Student: The target is a DUF3783 domain-containing protein from Eubacteriales: MKARIKKTKEMVLCYHKGNEQLLCLLEKLHVPCQIISDSDLEKTISICLQEREGEQTKSQVEIPEPFLLFSGISQKRFDEILNLLRPDFPKLMKAVVTQHNQNWTVVQLYRELCREQKNFGVHQR

The starting nanobody, numbered sequentially, is: QVQLQESGGGLVQAGGSLRVSCAASGRTSSDLITAWFRQAPGKEREFLAAMRWDGGTYYGDSVRGRFTISRDYAKNSVDLQLDGLRPEDTAVYYCAADPYVTHVSSSMLYRYWGQGTQVTVSS

The two are predicted to dock like this:
């Protein structure tokens, strides 16, 4: 009996925002890493993961910081990545791609993460 | 190094209440986010609620209004009060923590985990 293939390809989508140190660290990971740019922020995450070449369009949307999206990464690999990132990027914005959020645009997911932080009542002084 | 231990699980009848507790020991960051998840057999781990060290809280949609996260400063624990329990709430309840989580509902971002406490709700 042949098992049904439900394999999610490992991928890190990297919006690096010109941070060369981040790029250097990601190269050490041996995980497929795809650069996304300002022109990709209004694409759905699933489209970005398919590596489709879209037309470069001028976008009014931007994300003000580096942002990583992790797709199909095992927990063991994810822990390894986090350990490499923590010394230099302890507050790096990062998210995990799920069945529910893969149809969101990159910027929609980023905004939701910001909303999560705001809903924590950030710095309830 | 942080060690988390859950307690307070058990058997309860539908409509009842339980309080589960997450005690932390070892060195802790002042920025720890502590969260509760649950996992029923054959289901994926589900986010329930999270609390920051400064008292801020965040709830998952499925449990809003029925579950309450709180801190017990005397015990150095983060507790989850489970009210209006239903058989569908039967699961292992897990405590998790991390110094900095940018995707609060994603279990993969939490570094420290407890072993879980069983909650069983009978009809």
């Amino acid at each position: 009996m042949k098992a049904r293939i439900k394999k999610t390809k490992e991928m890190v989508l990297c919006y690096h925002k010109g941070n060369e140190q981040l790029l250097c660290l990601l190269e050490k990971l041996h995980v497929p890493c795809q650069i996304i740019s300002d022109s990709d922020l209004e694409k759905t995450i699933s489209i970005c993961l398919q590596e489709r070449e879209g037309e470069q369009t001028k976008s009014q949307v931007e994300i003000p910081e580096p942002f990583l999206l992790f797709s199909g990464i095992s927990q063991k690999r994810f822990d390894e990545i986090l350990n490499l990132l923590r010394p230099d990027f302890p507050k790096l914005m990062k998210a995990v791609v799920t069945q529910h959020n893969q149809n969101w645009t990159v910027v929609q997911l980023y905004r939701e993460l910001c909303r999560e932080q705001k809903n924590f009542g950030v710095h309830q002084r | 190094q942080v060690q988390l231990q859950e307690s307070g699980g058990g058997l309860v009848q539908a409509g009842g209440s339980l309080r589960v507790s997450c005690a932390a020991s070892g060195r802790t960051s002042s920025d720890l986010i502590t969260a509760w998840f649950r996992q029923a057999p054959g289901k994926e781990r589900e986010f329930l609620a999270a609390m920051r060290w400064d008292g801020g809280t965040y709830y998952g949609d499925s449990v809003r209004g029925r579950f309450t996260i709180s801190r017990d400063y005397a015990k150095n624990s983060v507790d989850l009060q489970l009210d209006g329990l239903r058989p569908e709430d039967t699961a292992v309840y897990y405590c998790a923590a991390d110094p900095y989580v940018t995707h609060v509902s994603s279990s993969m971002l939490y570094r420290y985990w407890g072993q879980g406490t069983q909650v069983t709700v009978s009809s």

Tutor: Every structure and every gain or loss in binding here is a computational estimate, not a measurement.

Student: Is the H103N mutant a stronger or weaker binder than the starting template?

Tutor: Much weaker, by prediction. The binder's His103, in CDR3, rests against target Ala95 and Leu113 and hydrogen-bonds to the Val96 backbone. With asparagine, no reliable complex emerges. It can hydrogen-bond too, but may be too small to replace the ring.

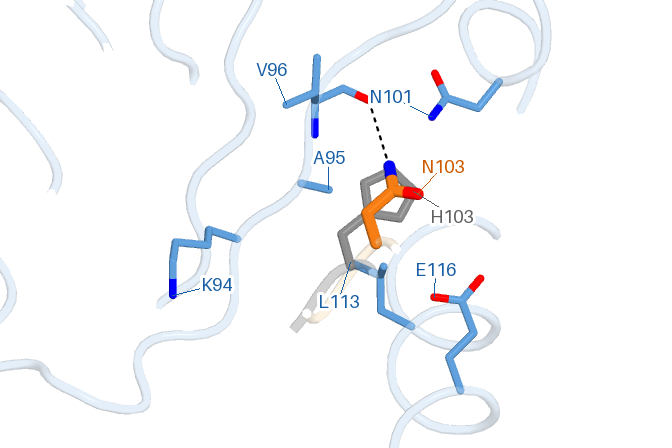
H103N near target Ala95, Val96 and Leu113, with the old side chain gray, the new one orange and target residues blue. In every panel, a dashed line is a polar contact in that particular model; the discussion ignores those that don't recur across predictions.

Student: How would you describe the impact of H103L on binding?

Tutor: Strongly negative, most likely, again without a dependable binding mode. Leucine offers bulk but no side-chain hydrogen bonding. The two swaps suggest that this site needs histidine's shape and polarity together.

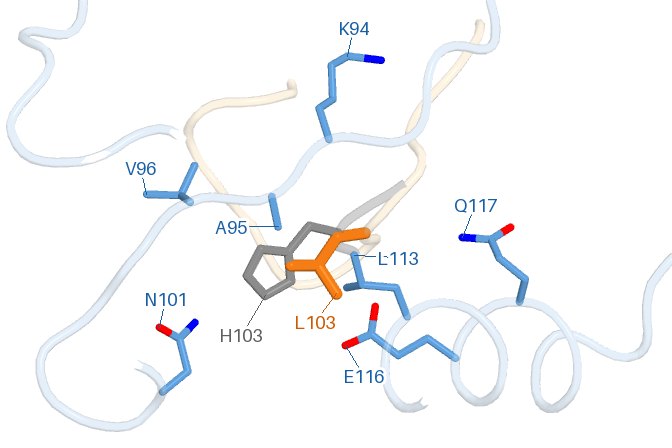
H103L overlaid on the template's pose, near target Ala95, Val96 and Leu113.

Student: I'm worried G56T+D98S+S105T might wreck binding. Should I be?

Tutor: Yes, binding is predicted to worsen sharply, leaving the placement uncertain. In the template, Gly56 grazes target Phe120, Ser105 grazes target Glu116, and Asp98 forms a salt bridge with target Arg86. Crowding or the lost charge could be responsible, but I can't single out one swap.

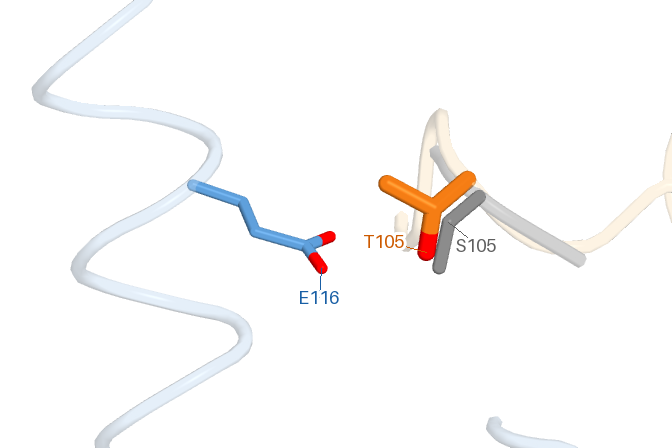
S105T overlaid on the template's pose, beside target Glu116.

Student: If the binder carried T102I, would its binding get stronger?

Tutor: No, it is expected to weaken greatly. Thr102 in CDR3 lies against target Met93 and hydrogen-bonds to the backbone of target Lys94. The mutant finds no convincing fit, perhaps because isoleucine is larger and lacks the hydroxyl.

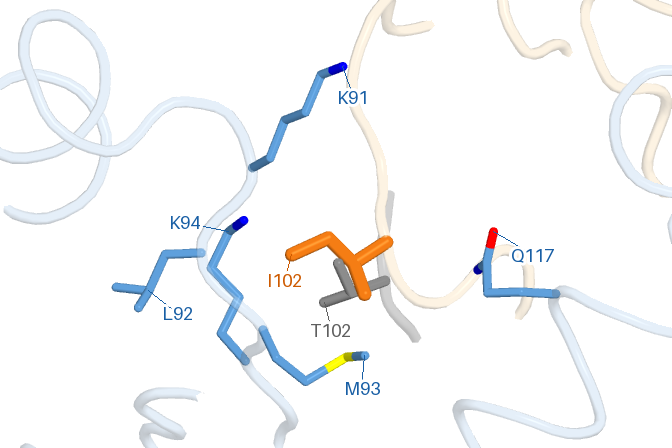
T102I overlaid on the template's pose, near target Met93 and Lys94.

Student: Does Y58S make a stronger or weaker binder than the template?

Tutor: A far weaker one, in the predictions. Tyr58 in CDR2 covers Glu116, Asn119 and Phe120 on a target helix. Serine is probably too short to cover that surface, and the complex becomes uncertain.

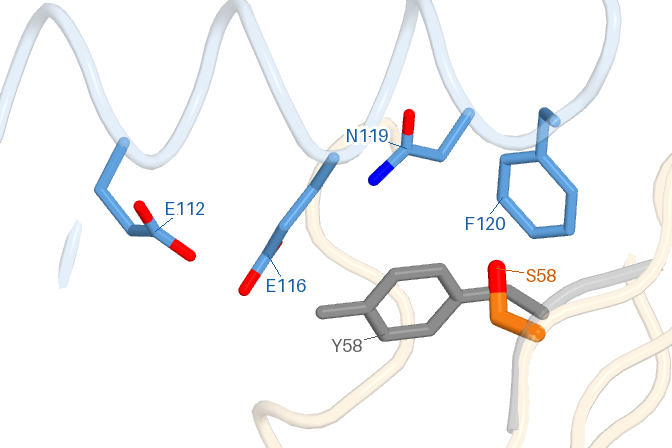
Y58S overlaid on the template's pose, near target Glu116, Asn119 and Phe120.

Student: What impact does R52G have on binding?

Tutor: Positive, most likely, so this mutant becomes the template. Arg52 in CDR2 leans on target Phe120, which glycine only brushes. The binder's Tyr100 gains a hydrogen bond to target Gln117, and His103 settles against target Val96. The Asp98 salt bridge goes, as does packing of Ala50 on target Phe120 and Tyr58 on target Asn119. Removing a long side chain may let the loops seat better overall.

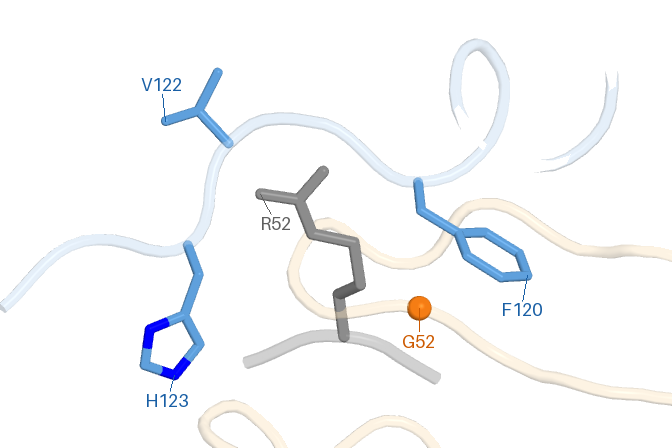
R52G near target Phe120, Val122 and His123.

Student: Should I worry that Y100D might ruin binding?

Tutor: Yes, a steep drop is predicted. Tyr100 in CDR3 lies along target Lys91 and makes that new bond to Gln117. Aspartate presumably can't replace those contacts in this template, and no trustworthy arrangement appears.

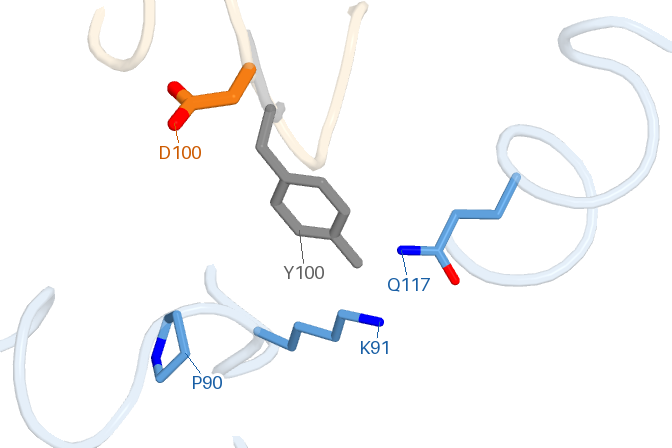
Y100D near target Pro90, Lys91 and Gln117.

Student: Would binding get stronger with S106F?

Tutor: No, it should weaken considerably, with the modelled complex left in doubt. Ser106 in CDR3 sits against Val96 on a target strand, where a phenyl ring may have too little room.

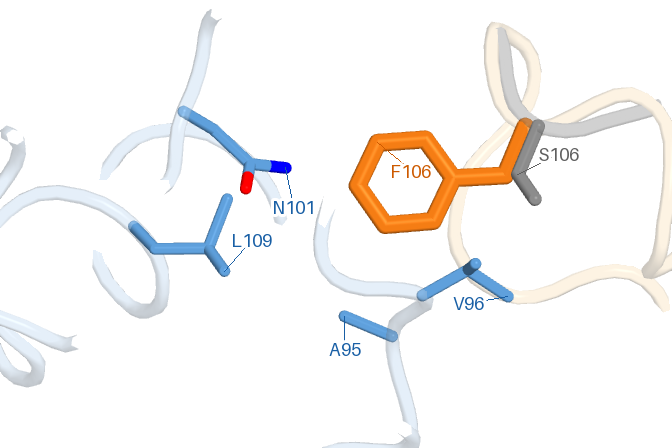
S106F overlaid on the template's pose, near target Ala95, Val96 and Asn101.

Student: Is W53L+G56W+T102F stronger or weaker than the template?

Tutor: Far weaker, as computed, with no clear docking. It removes the Trp53 ring from target Phe120 and His123, adds bulk where Gly56 skims target Asn119 and Phe120, and takes away Thr102's hydroxyl. The last echoes T102I, though any of them could contribute.

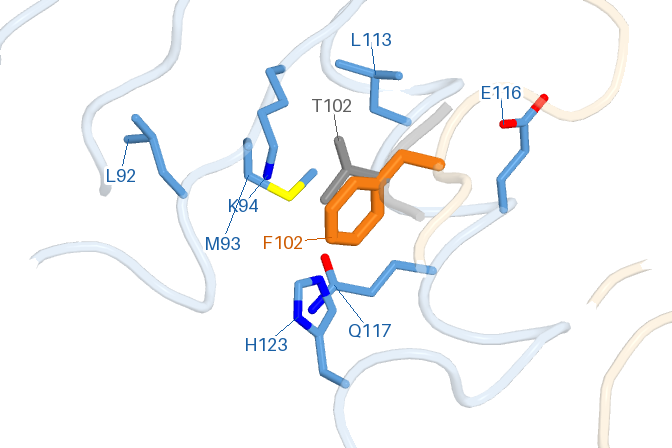
T102F near target Met93, Lys94 and Gln117.

Student: How would you describe the impact of Y58I+Y100D+L109F?

Tutor: Positive, most likely, and all three enter the template. Leu109 in CDR3 touches target Phe78 and Lys94, while phenylalanine also reaches Ala95 and Val96. Ile58 gives up tyrosine's hydrogen bond to target Glu112, but keeps Glu116 and Phe120 and regains Asn119. Asp100 leaves target Lys91 and Gln117 for glancing contact with Arg86 and Pro90. The binder's Met108 picks up target Ile73, while Ser106 and Arg111 lose their packing.

Fuller hydrophobic contact may explain the gain, but no swap can claim it alone. Y100D by itself is predicted to be damaging, so context matters.

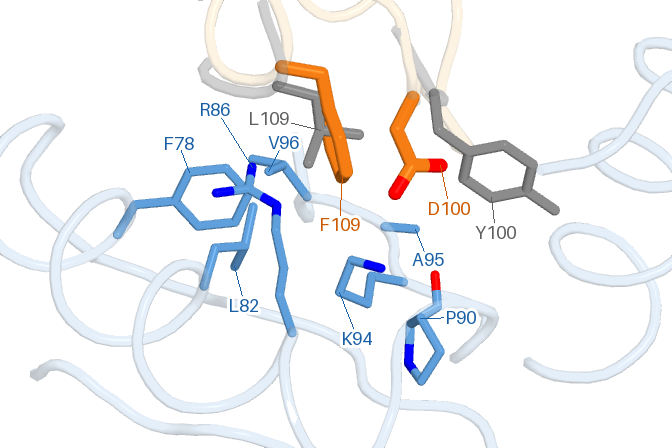
L109F and Y100D among target Phe78, Arg86, Pro90, Lys94 and Val96.

Student: I'm worried F109Y might wreck binding. Should I be?

Tutor: Yes, predicted binding falls heavily, and the binder has no settled position. Phe109 nestles among target Phe78, Lys94, Ala95 and Val96. Tyrosine adds only a hydroxyl, which may be cramped or lack a partner in this largely nonpolar spot.

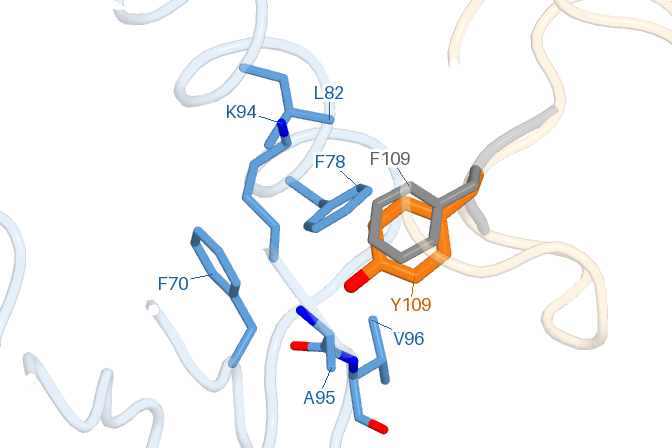
F109Y overlaid on the template's pose, near target Phe78, Lys94, Ala95 and Val96.

Student: If the binder carried I33R+T102Y+M108Y, would it bind more strongly?

Tutor: No, much more weakly, the predictions say, with no credible complex. Ile33 in CDR1 meets target Phe120, Thr102 holds the target's Lys94 backbone, and Met108 fits among target Ile73, Gln75, Phe78 and Val96. Each replacement is larger, so crowding is plausible, but their effects can't be separated.

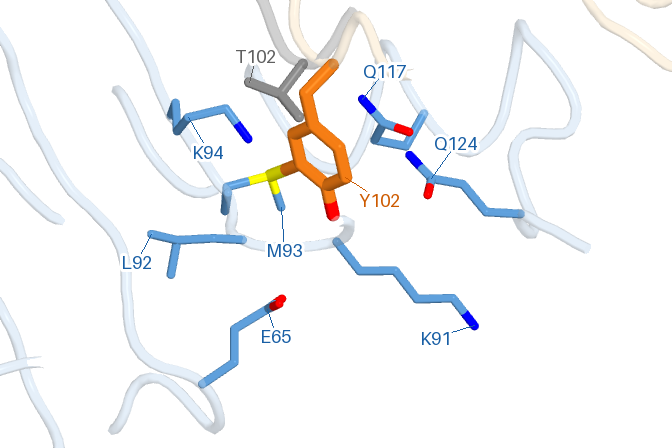
T102Y near target Met93, Lys94 and Gln117.

Student: Is the G52M mutant stronger or weaker than the template?

Tutor: Much weaker, by prediction, and its placement is unreliable. Gly52 hardly meets target Phe120, and methionine might look like a good partner for that ring. Yet glycine also beats arginine here, suggesting that the loop benefits from free space or flexibility.

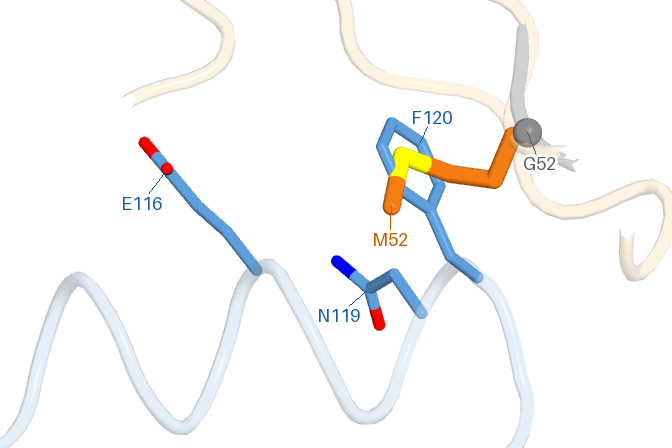
G52M overlaid on the template's pose, near target Glu116, Asn119 and Phe120.

Student: And what is the impact of F109V?

Tutor: Strongly negative, most likely, with no well-defined complex. Valine is hydrophobic, but probably too short to span target Phe78 and the Lys94 to Val96 strand, both of which leucine and phenylalanine reach.

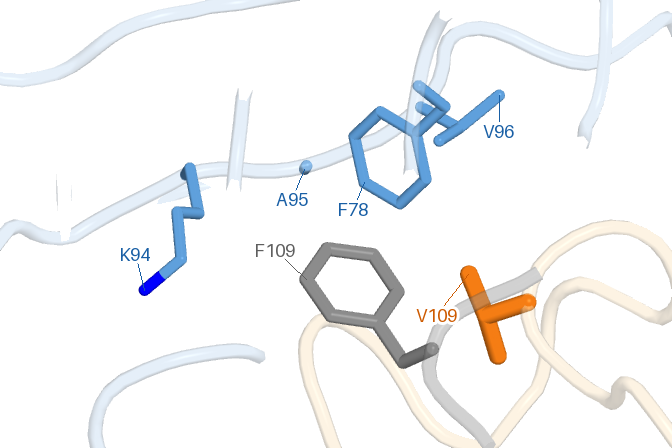
F109V near target Phe78, Lys94, Ala95 and Val96.

Student: Should I be worried that L32Y might spoil binding?

Tutor: No, it is predicted to enhance it, and the swap joins the template. Neither leucine nor tyrosine at this CDR1 position touches the target consistently, though the binder's Asp100 now rests against target Arg86. An indirect effect on loop shape is possible, but the contacts don't establish the cause.

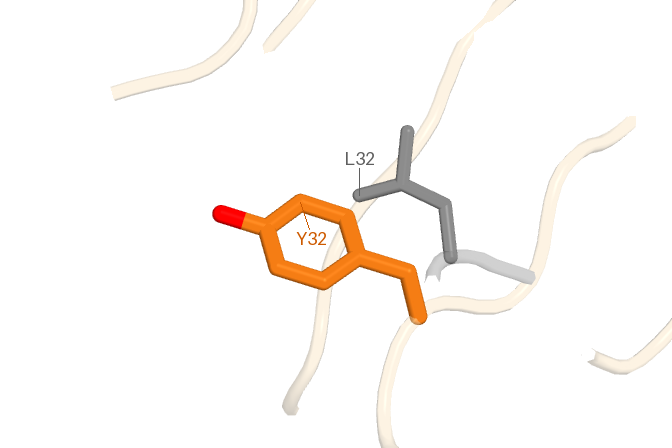
L32Y, with no target residue close enough to be drawn.

Student: Would binding get stronger with R111D?

Tutor: No, it is expected to weaken greatly. Arg111 in CDR3 sits near target Arg86, so reversing its charge looks attractive. But aspartate ends up near target Asp79, trading one like-charge pairing for another. The binder also loses Asp31's salt bridge and packing with target Arg125, and Asp100's packing on Arg86.

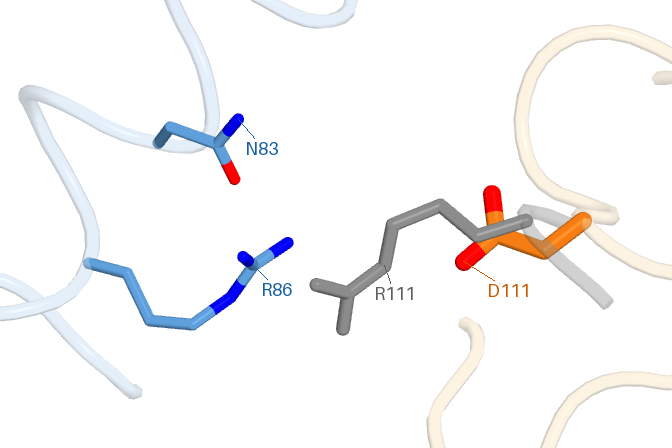
R111D near target Asn83 and Arg86.

Student: Which design comes out best overall?

Tutor: The template carrying L32Y+R52G+Y58I+Y100D+L109F. It is predicted to bind far better than the start, with moderate confidence in its interface.

Its sequence is: QVQLQESGGGLVQAGGSLRVSCAASGRTSSDYITAWFRQAPGKEREFLAAMGWDGGTIYGDSVRGRFTISRDYAKNSVDLQLDGLRPEDTAVYYCAADPDVTHVSSSMFYRYWGQGTQVTVSS

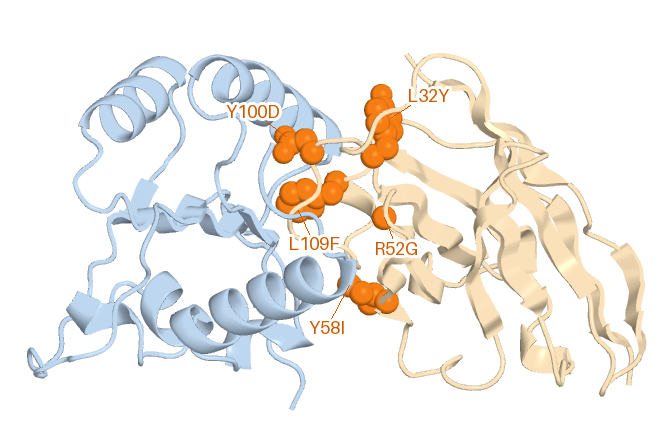
The final complex, with the target pale blue, the binder pale orange and side chains that differ from the start as orange spheres.

Student: So what does this target want from a binder?

Tutor: The predictions favor a CDR3 that grips the backbone of the target's Lys94 to Val96 strand through Thr102 and His103. Beside it, they favor a sizeable nonpolar residue at binder position 109, with phenylalanine in the best design, joining Met108 against target Phe78 and Val96.

Target Phe120 gathers hydrophobic contacts from the binder's Ile33, Ala50, Ile58 and Val104, with glycine preferred at nearby position 52. In the final model, binder Asp31 pairs with target Arg125, and Asp100 with target Arg86 and Lys94, although Asp100 is favored only alongside other swaps.

The predictions argue against replacing binder Thr102 or His103, long side chains at 52, a bulky ring at 106, serine at 58, and either a hydroxyl or a short side chain at 109. They also discourage making 111 acidic, since target Asp79 lies close by.